Improving a Nanobody Against a DUF5615 Domain

The binder covers a surface made of a helix, a neighbouring loop and a glutamate-rich tail on its target, a bacterial DUF5615 domain-containing protein. All structures and binding effects here are predicted by computer, and none is measured in a laboratory.

Target sequence: MKLLLDTCVWGGTRTPLVAAGYDVVWAGDWEADPGDEQILAMAYSESRILVTLDKDFGELAIVRGFPHCGIVRLVNLSSRQQASICLAVLKRYGEELQAGAIVTTELNRVRIRPAEEEPFN

Starting nanobody: QVQLVESGGGLVQAGGSLRLSCAASGSISSSYNMGWYRQAPGKQRDFLAVIAVSGSALYADSVKGRFTISRDNAKNTAYLQMNSLKVEDTAVYYCAAINVRYGRPSYWGQGTQVTVSS

A model of the two together, with the target as the first chain:
């Protein structure tokens, strides 16, 4: 599974993810922050699940309907909690994420927007 | 039931320009974002650009600044303007209609060949 960690995700999050066998790119390594639109485009171009703290990717993916390969949004987590919770979400919801789900998680709560078929209606 | 037909491909020298068109058989203006992809022989299909129903666009890093996506709702058509073409841009170019709810292609065109000579 291939991941892109947004700039604001703690860089130490990479270490346990790489140890678990994920292919990880962290946007914080780049010379400049290219902004949310470009990060989403790069994640999609490389077939990477996007890991972020920022609600603005929901606007891009849900309201504007831009394509993606799954999104994990980490909410109200410390730097070390970002690493452990992200690993747990990927382990439990990896298949849903690869299908294009959006997972929003806090320490004690997970919400999933599935990659659904177009509803009848 | 959207059918997509690409046109405008061909042979062009490096540094040159081409404009691709993607004509849709059904209305695409309110339900679909429009995307362009390409596939070189032996490679995976690559994302290039997408234009939203709202008119905003995203680009893959490899083509940003050289390619421009646009749409004409009256003609039910999307376009890809390709400038400063390089030999590595040689590929079959595909148009896609991306359902705004799923965030992934629902319909594909048959493709148009673009060959960039040095």
């Amino acid at each position: 599974m291939k991941l892109l960690l947004d700039t604001c995700v703690w860089g130490g999050t990479r270490t346990p993810l790489v140890a678990a066998g994920y292919d990880v790119v962290w946007a914080g390594d780049w010379e400049a922050d290219p902004g949310d639109e470009q990060i989403l485009a790069m994640a999609y171009s490389e077939s990477r699940i996007l890991v972020t703290l920022d609600k603005d990717f929901g606007e891009l993916a849900i309201v504007r309907g831009f394509p993606h390969c799954g999104i994990v949004r980490l909410v109200n987590l410390s730097s070390r909690q970002q690493a452990s919770i992200c690993l747990a979400v990927l382990k439990r919801y990896g298949e849903e994420l690869q299908a294009g789900a959006i997972v929003t998680t806090e320490l004690n709560r997970v919400r999933i927007r599935p990659a659904e078929e177009e509803p009848f209606n | 039931q959207v059918q997509l037909v690409e046109s405008g491909g061909g042979l062009v020298q490096a540094g040159g320009s081409l404009r691709l068109s993607c004509a849709a058989s059904g209305s695409i203006s309110s339900s679909y974002n429009m995307g362009w992809y390409r596939q070189a022989p032996g490679k995976q299909r690559d994302f290039l650009a997408v234009i939203a129903v709202s008119g905003s666009a995203l680009y893959a890093d490899s083509v940003k600044g050289r390619f421009t996506i646009s749409r004409d709702n009256a003609k039910n058509t999307a376009y890809l303007q390709m400038n400063s073409l390089k030999v590595e841009d040689t590929a079959v170019y595909y148009c896609a209609a991306i359902n705004v709810r799923y965030g992934r292609p629902s319909y594909w065109g048959q493709g148009t060949q673009v060959t960039v000579s040095s």

Residues are numbered sequentially along each chain, without an antibody numbering scheme. Each mutant changes the binder and is made from, and compared with, the best design so far.

Does R101P, in CDR3, help or harm predicted binding?

Result: It harms it greatly. The binder's R101 lies near the target's R113, another positive charge. Proline removes that possible repulsion, yet the mutant has no reliable docked position. Its ring may restrict the backbone in a way this loop cannot accommodate.

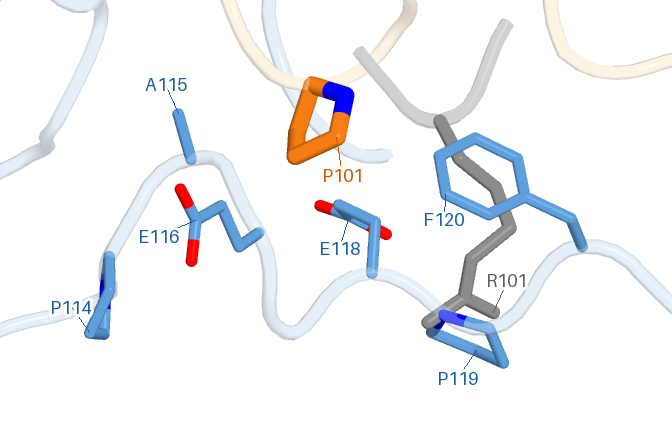
R101P near target A115, E116 and E118, with the old side chain gray, the new one orange and target residues blue. Each close-up shows one of several predicted models, with close polar atoms joined by dashes; a bond that most other predictions lack is treated as absent in the text.

Is the A57P mutant, changed in CDR2, predicted to bind more tightly than the best design so far?

Result: No, much less tightly. Alanine only grazes the target's E37, yet with proline the complex cannot be placed with confidence. So little contact is at stake that a disturbed CDR2 backbone seems the likelier cause.

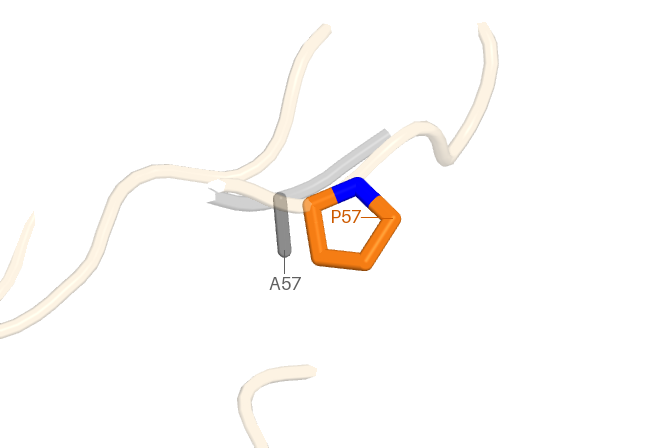
A57P, with no target residue close enough to be drawn.

Is L58R, in CDR2, bad news for predicted binding?

Result: Yes, it suffers badly. Leucine rests against the target's E37 and F66, while the arginine mutant finds no dependable fit. Pairing with E37 might look attractive, but a long, charged side chain probably replaces leucine poorly beside an aromatic ring.

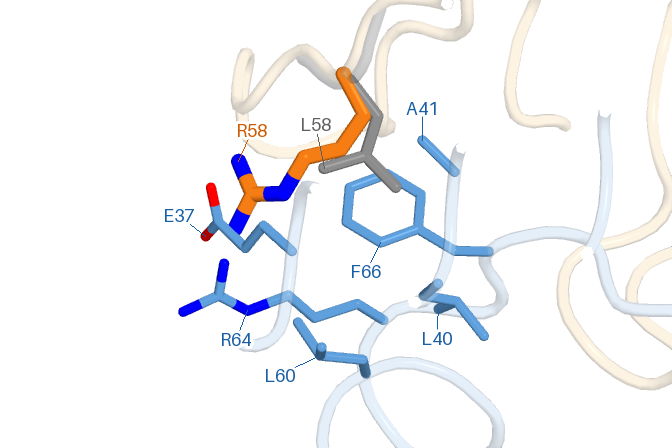
L58R laid onto the earlier design's pose, near target E37, A41 and F66.

What is the verdict on V50L, in CDR2: tighter, looser or the same predicted binding?

Result: Much looser. Valine sits against the target's F66 and P67, and with leucine no convincing complex forms. Both side chains are hydrophobic, so the extra bulk may be the problem.

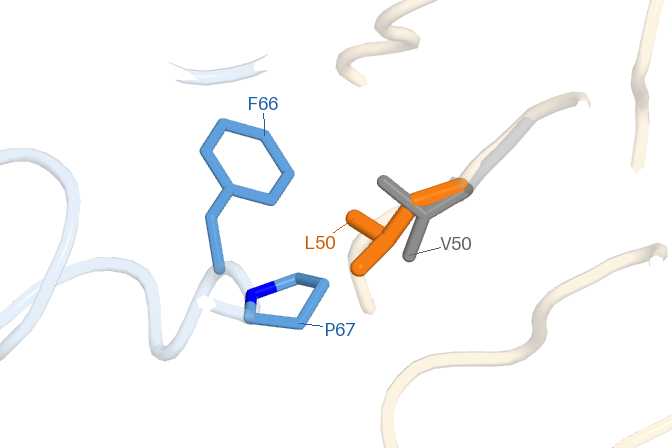
V50L laid onto the earlier design's pose, beside target F66 and P67.

Does the Y107K mutant, changed in CDR3, outperform the best design so far in predicted binding?

Result: Yes, it outperforms, and Y107K is carried forward. Tyrosine has no lasting contact with the target, and lysine only brushes its E118. Elsewhere, the binder's Y32 gains a hydrogen bond to E118, its N99 settles against that same glutamate, and its D61 gains a hydrogen bond to the target's Q38. A positive charge may help draw the acidic tail toward the binder.

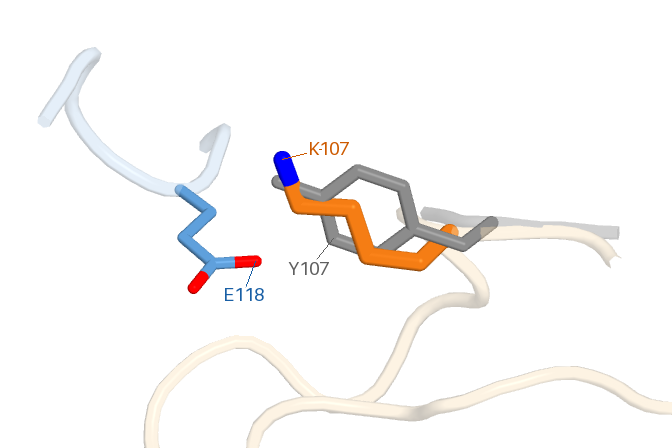
Y107K beside target E118.

Does V53S, in CDR2, damage predicted binding?

Result: It doesn't; predicted binding improves, and V53S is kept. Neither valine nor serine touches the target consistently. The binder's N33 now leans on the target's F66 and its R101 forms a salt bridge with E116, although the bond from its D61 to Q38 is lost. The benefit appears indirect, perhaps because a small polar residue lets the loops settle differently.

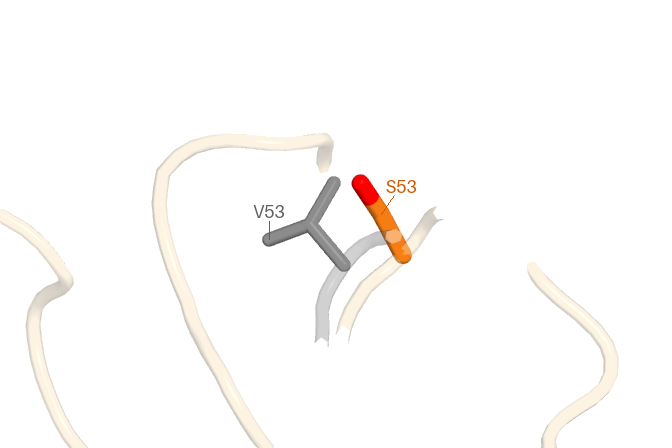
V53S, with no target residue close enough to be drawn.

Does L58G help or harm predicted binding?

Result: It harms it severely. In the best design so far, this CDR2 leucine nestles among the target's E37, A41 and F66. Glycine has no side chain to fill that space between helix and loop, which probably explains why the mutant fails to dock convincingly.

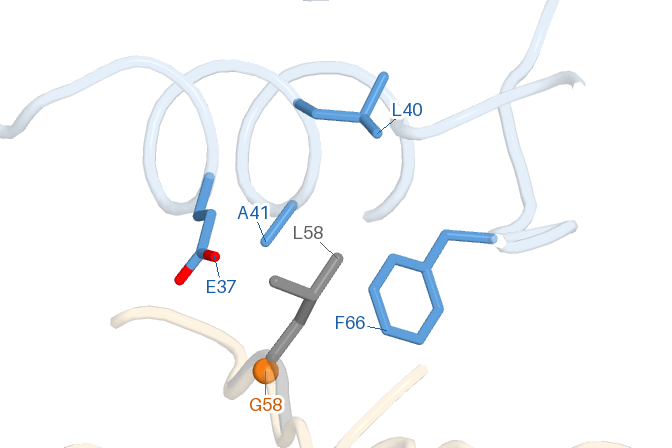
L58G laid onto the earlier design's pose, near target E37, A41 and F66.

Is the Y32K mutant, changed in CDR1, predicted to bind more tightly than the best design so far?

Result: No, less tightly. Lysine trades tyrosine's hydrogen bond to the target's E118 for a salt bridge, and the binder's V100 gains contact with G65. However, the binder's N33 and A52 leave the target's F66, and its R104 loses a hydrogen bond to the E116 backbone. The new charge pair apparently does not repay those losses.

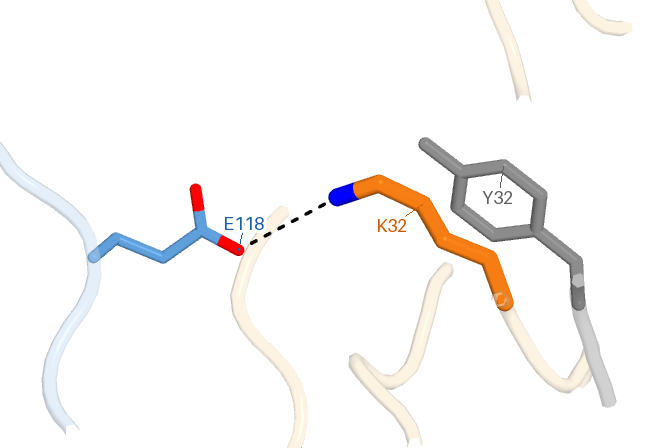
Y32K beside target E118.

Is A52K, in CDR2, bad news for predicted binding?

Result: Yes, very bad news. Alanine lies against the target's F66, and the lysine mutant has no trustworthy placement. A long, charged side chain probably crowds a spot suited to a methyl group.

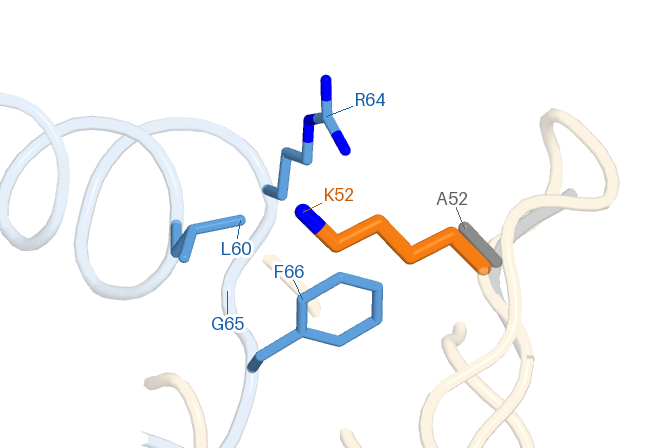
A52K laid onto the earlier design's pose, near target R64, G65 and F66.

What is the verdict on L58Y: tighter, looser or the same predicted binding?

Result: Far looser. Leucine's fit against the target's E37, A41 and F66 gives way to an uncertain complex. Tyrosine could in principle stack with F66, but its rigid ring is likely too large for this part of the CDR2 interface.

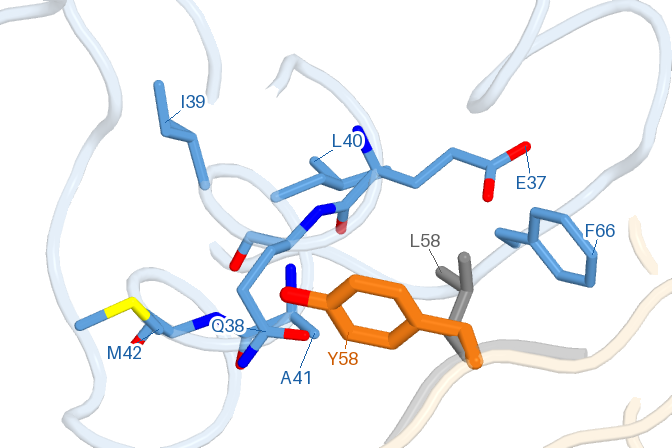
L58Y laid onto the earlier design's pose, near target E37, A41 and F66.

Does the N33F mutant, changed in CDR1, outperform the best design so far in predicted binding?

Result: No, it underperforms by a wide margin. Asparagine hydrogen bonds to the backbone of the target's R64 and G65 and touches F66. Phenylalanine cannot make those bonds and needs more room, and either drawback could explain why no dependable binding arrangement emerges.

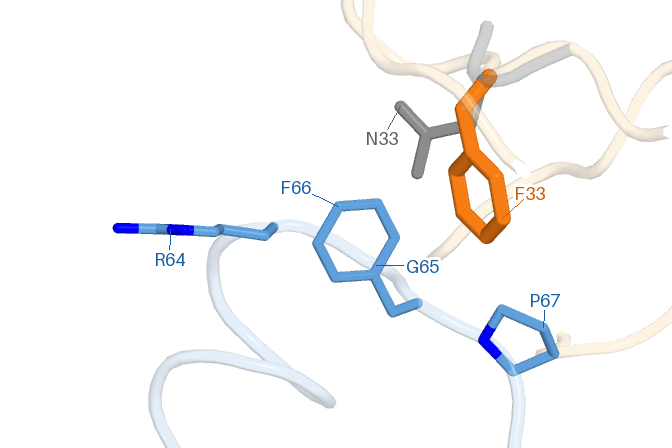
N33F laid onto the earlier design's pose, near target R64, G65, F66 and P67.

Does V50I damage predicted binding?

Result: It does; predicted binding suffers. Like valine, isoleucine meets the target's F66 and P67 from CDR2, but the binder's S106 loses contact with E118. As with leucine, an extra carbon seems unwelcome, possibly because it shifts how the binder sits.

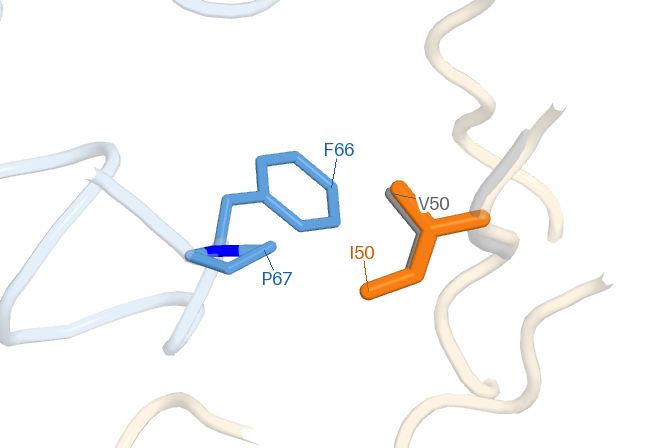
V50I beside target F66 and P67.

Does Y102W, in CDR3, help or harm predicted binding?

Result: It harms it. Both rings lie along the target's tail from E116 to P119, and the binder's R104 even gains a hydrogen bond to the backbone of the target's A99. The contacts do not explain the decline.

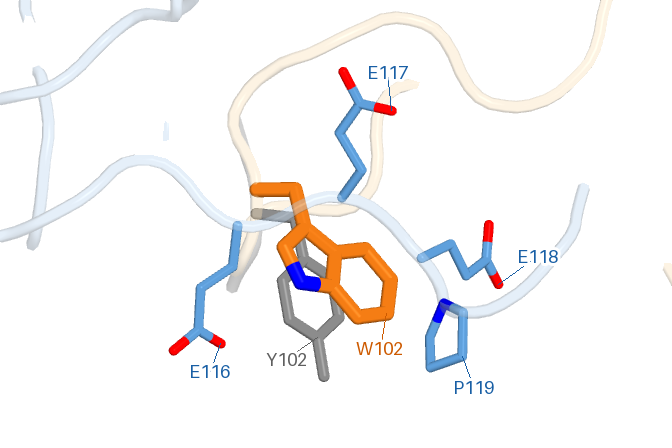
Y102W beside target E116, E117, E118 and P119.

Is V50L, now made in the design carrying V53S+Y107K, predicted to bind more tightly than the best design so far?

Result: No, much less tightly. This time leucine keeps valine's contacts with the target's F66 and P67, and the binder's R104 bonds to the A99 backbone. But the binder's A52 parts from F66, its K64 loses a hydrogen bond to Q38, and its R101 loses the salt bridge with E116. The larger side chain may push the surrounding interface out of alignment.

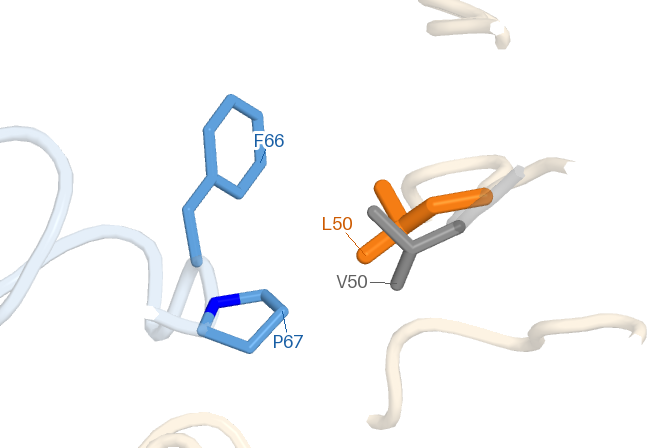
V50L beside target F66 and P67.

Is R101N bad news for predicted binding?

Result: Yes, it suffers. Arginine's salt bridge with the target's E116 disappears, and asparagine merely skims R113. The binder's I98 gains contact with the target's P67 and its R104 bonds to the A99 backbone, but these gains seem not to offset losing a positive charge near the acidic tail.

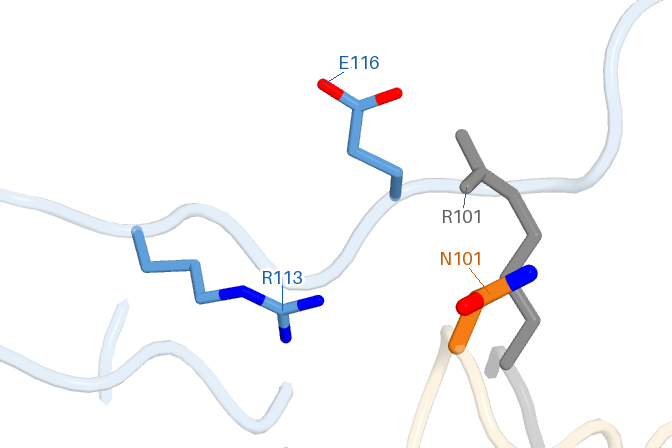
R101N near target R113 and E116.

What is the verdict on L58V: tighter, looser or the same predicted binding?

Result: Much looser, with no credible docking. Valine is hydrophobic like leucine but shorter and branched closer to the backbone, so it may be unable to span the target's E37, A41 and F66. Together with arginine, glycine and tyrosine, it suggests that this site selects for leucine's particular shape.

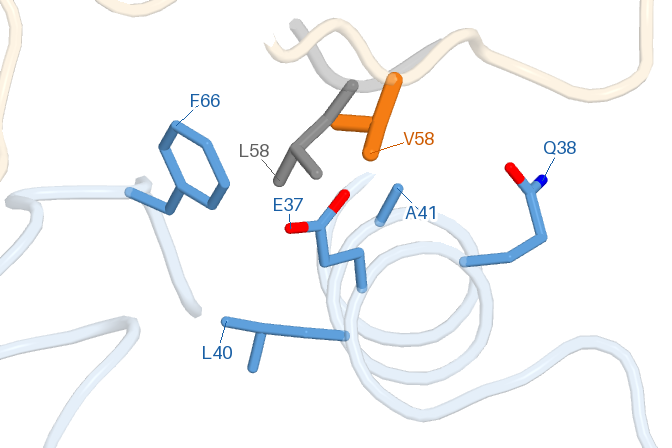
L58V laid onto the earlier design's pose, near target E37, A41 and F66.

Does the R101S mutant outperform the best design so far in predicted binding?

Result: No, it underperforms. Serine gives up the salt bridge with the target's E116 and makes no regular contact of its own. The binder's R104 also swaps its backbone partner on the target from E116 to A99. Again, a short, neutral side chain appears to serve CDR3 less well.

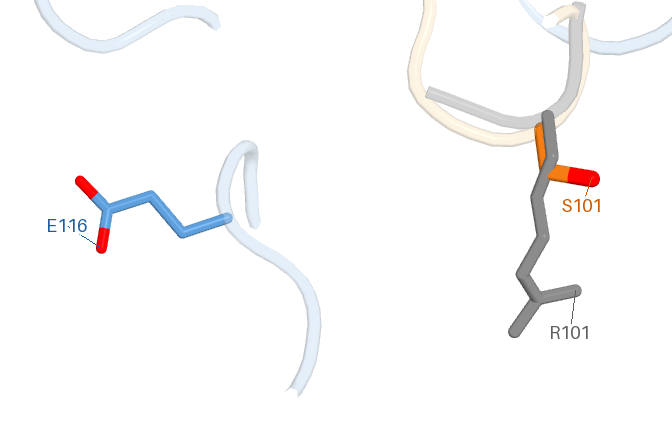
R101S near target E116.

Does R101K damage predicted binding?

Result: It doesn't; predicted binding improves, and R101K is carried forward. Lysine also loses the salt bridge with the target's E116 and only grazes R113, so that bridge is evidently dispensable. Keeping a positive charge near the acidic tail may be what separates lysine from asparagine and serine. The contacts do not reveal why it beats arginine.

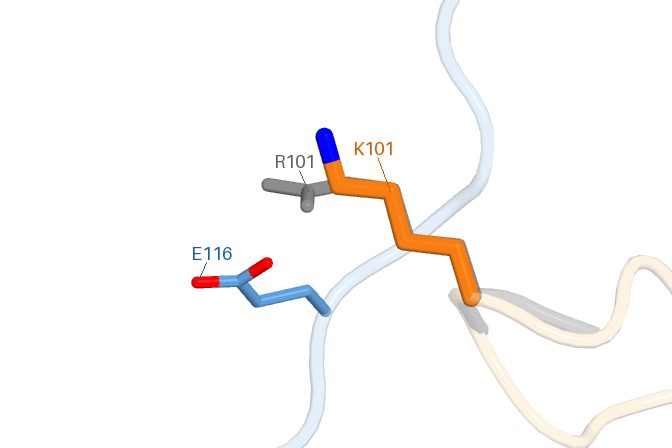
R101K near target E116.

Does K107P, in CDR3, help or harm predicted binding?

Result: It harms it greatly. Lysine makes only glancing contact with the target's E118 and N121, yet the proline mutant has no reliable position on the target. Proline removes the charge and constrains the backbone, and either effect could be responsible.

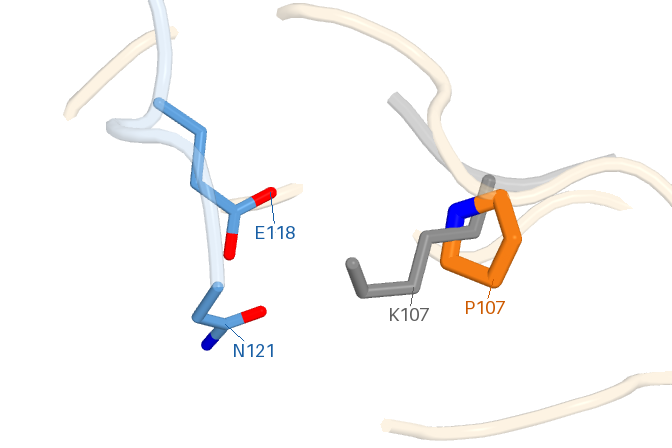
K107P laid onto the earlier design's pose, near target E118 and N121.

The best design overall carries V53S+R101K+Y107K. It is predicted to bind far better than the starting nanobody, with moderate confidence in the modelled interface.

Final sequence: QVQLVESGGGLVQAGGSLRLSCAASGSISSSYNMGWYRQAPGKQRDFLAVIASSGSALYADSVKGRFTISRDNAKNTAYLQMNSLKVEDTAVYYCAAINVKYGRPSKWGQGTQVTVSS

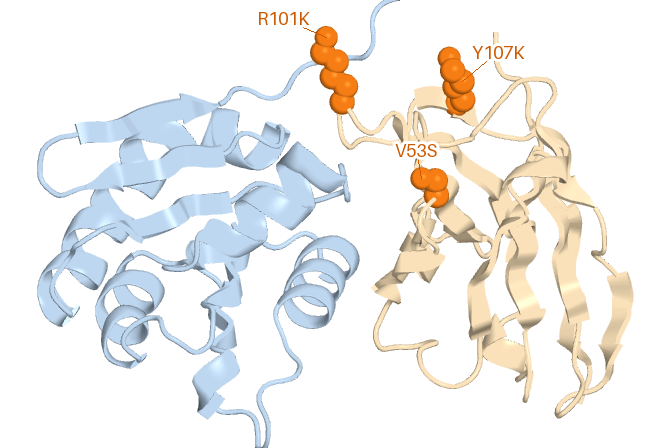
The whole final complex, with the target pale blue, the binder pale orange and the side chains that differ from the start as orange spheres.

Around the target's F66 and P67, the predictions favor closely fitted hydrophobic side chains on the binder: leucine at 58, valine at 50 and alanine at 52. Beside them, asparagine at 33 supplies hydrogen bonds to the target's backbone at R64 and G65. The binder's Y37 and F47 meet the target helix around Y44, and its Y59 and K64 bond to Q38, although no mutant tests these positions.

Along the acidic tail, the predictions favor tyrosines at binder positions 32 and 102, with the untested N99, R104 and S106 adding hydrogen bonds. They also favor lysines at 101 and 107 and serine at 53, none of which makes substantial direct contact with the target.

The changes they disfavor are added bulk at binder positions 33, 50, 52 and 102, any of the tested replacements for L58, short neutral residues at 101, and proline at 57, 101 or 107. Positive charge is not welcome everywhere either: it lowers predicted binding at 52 and 58, and even at 32, where it forms a salt bridge.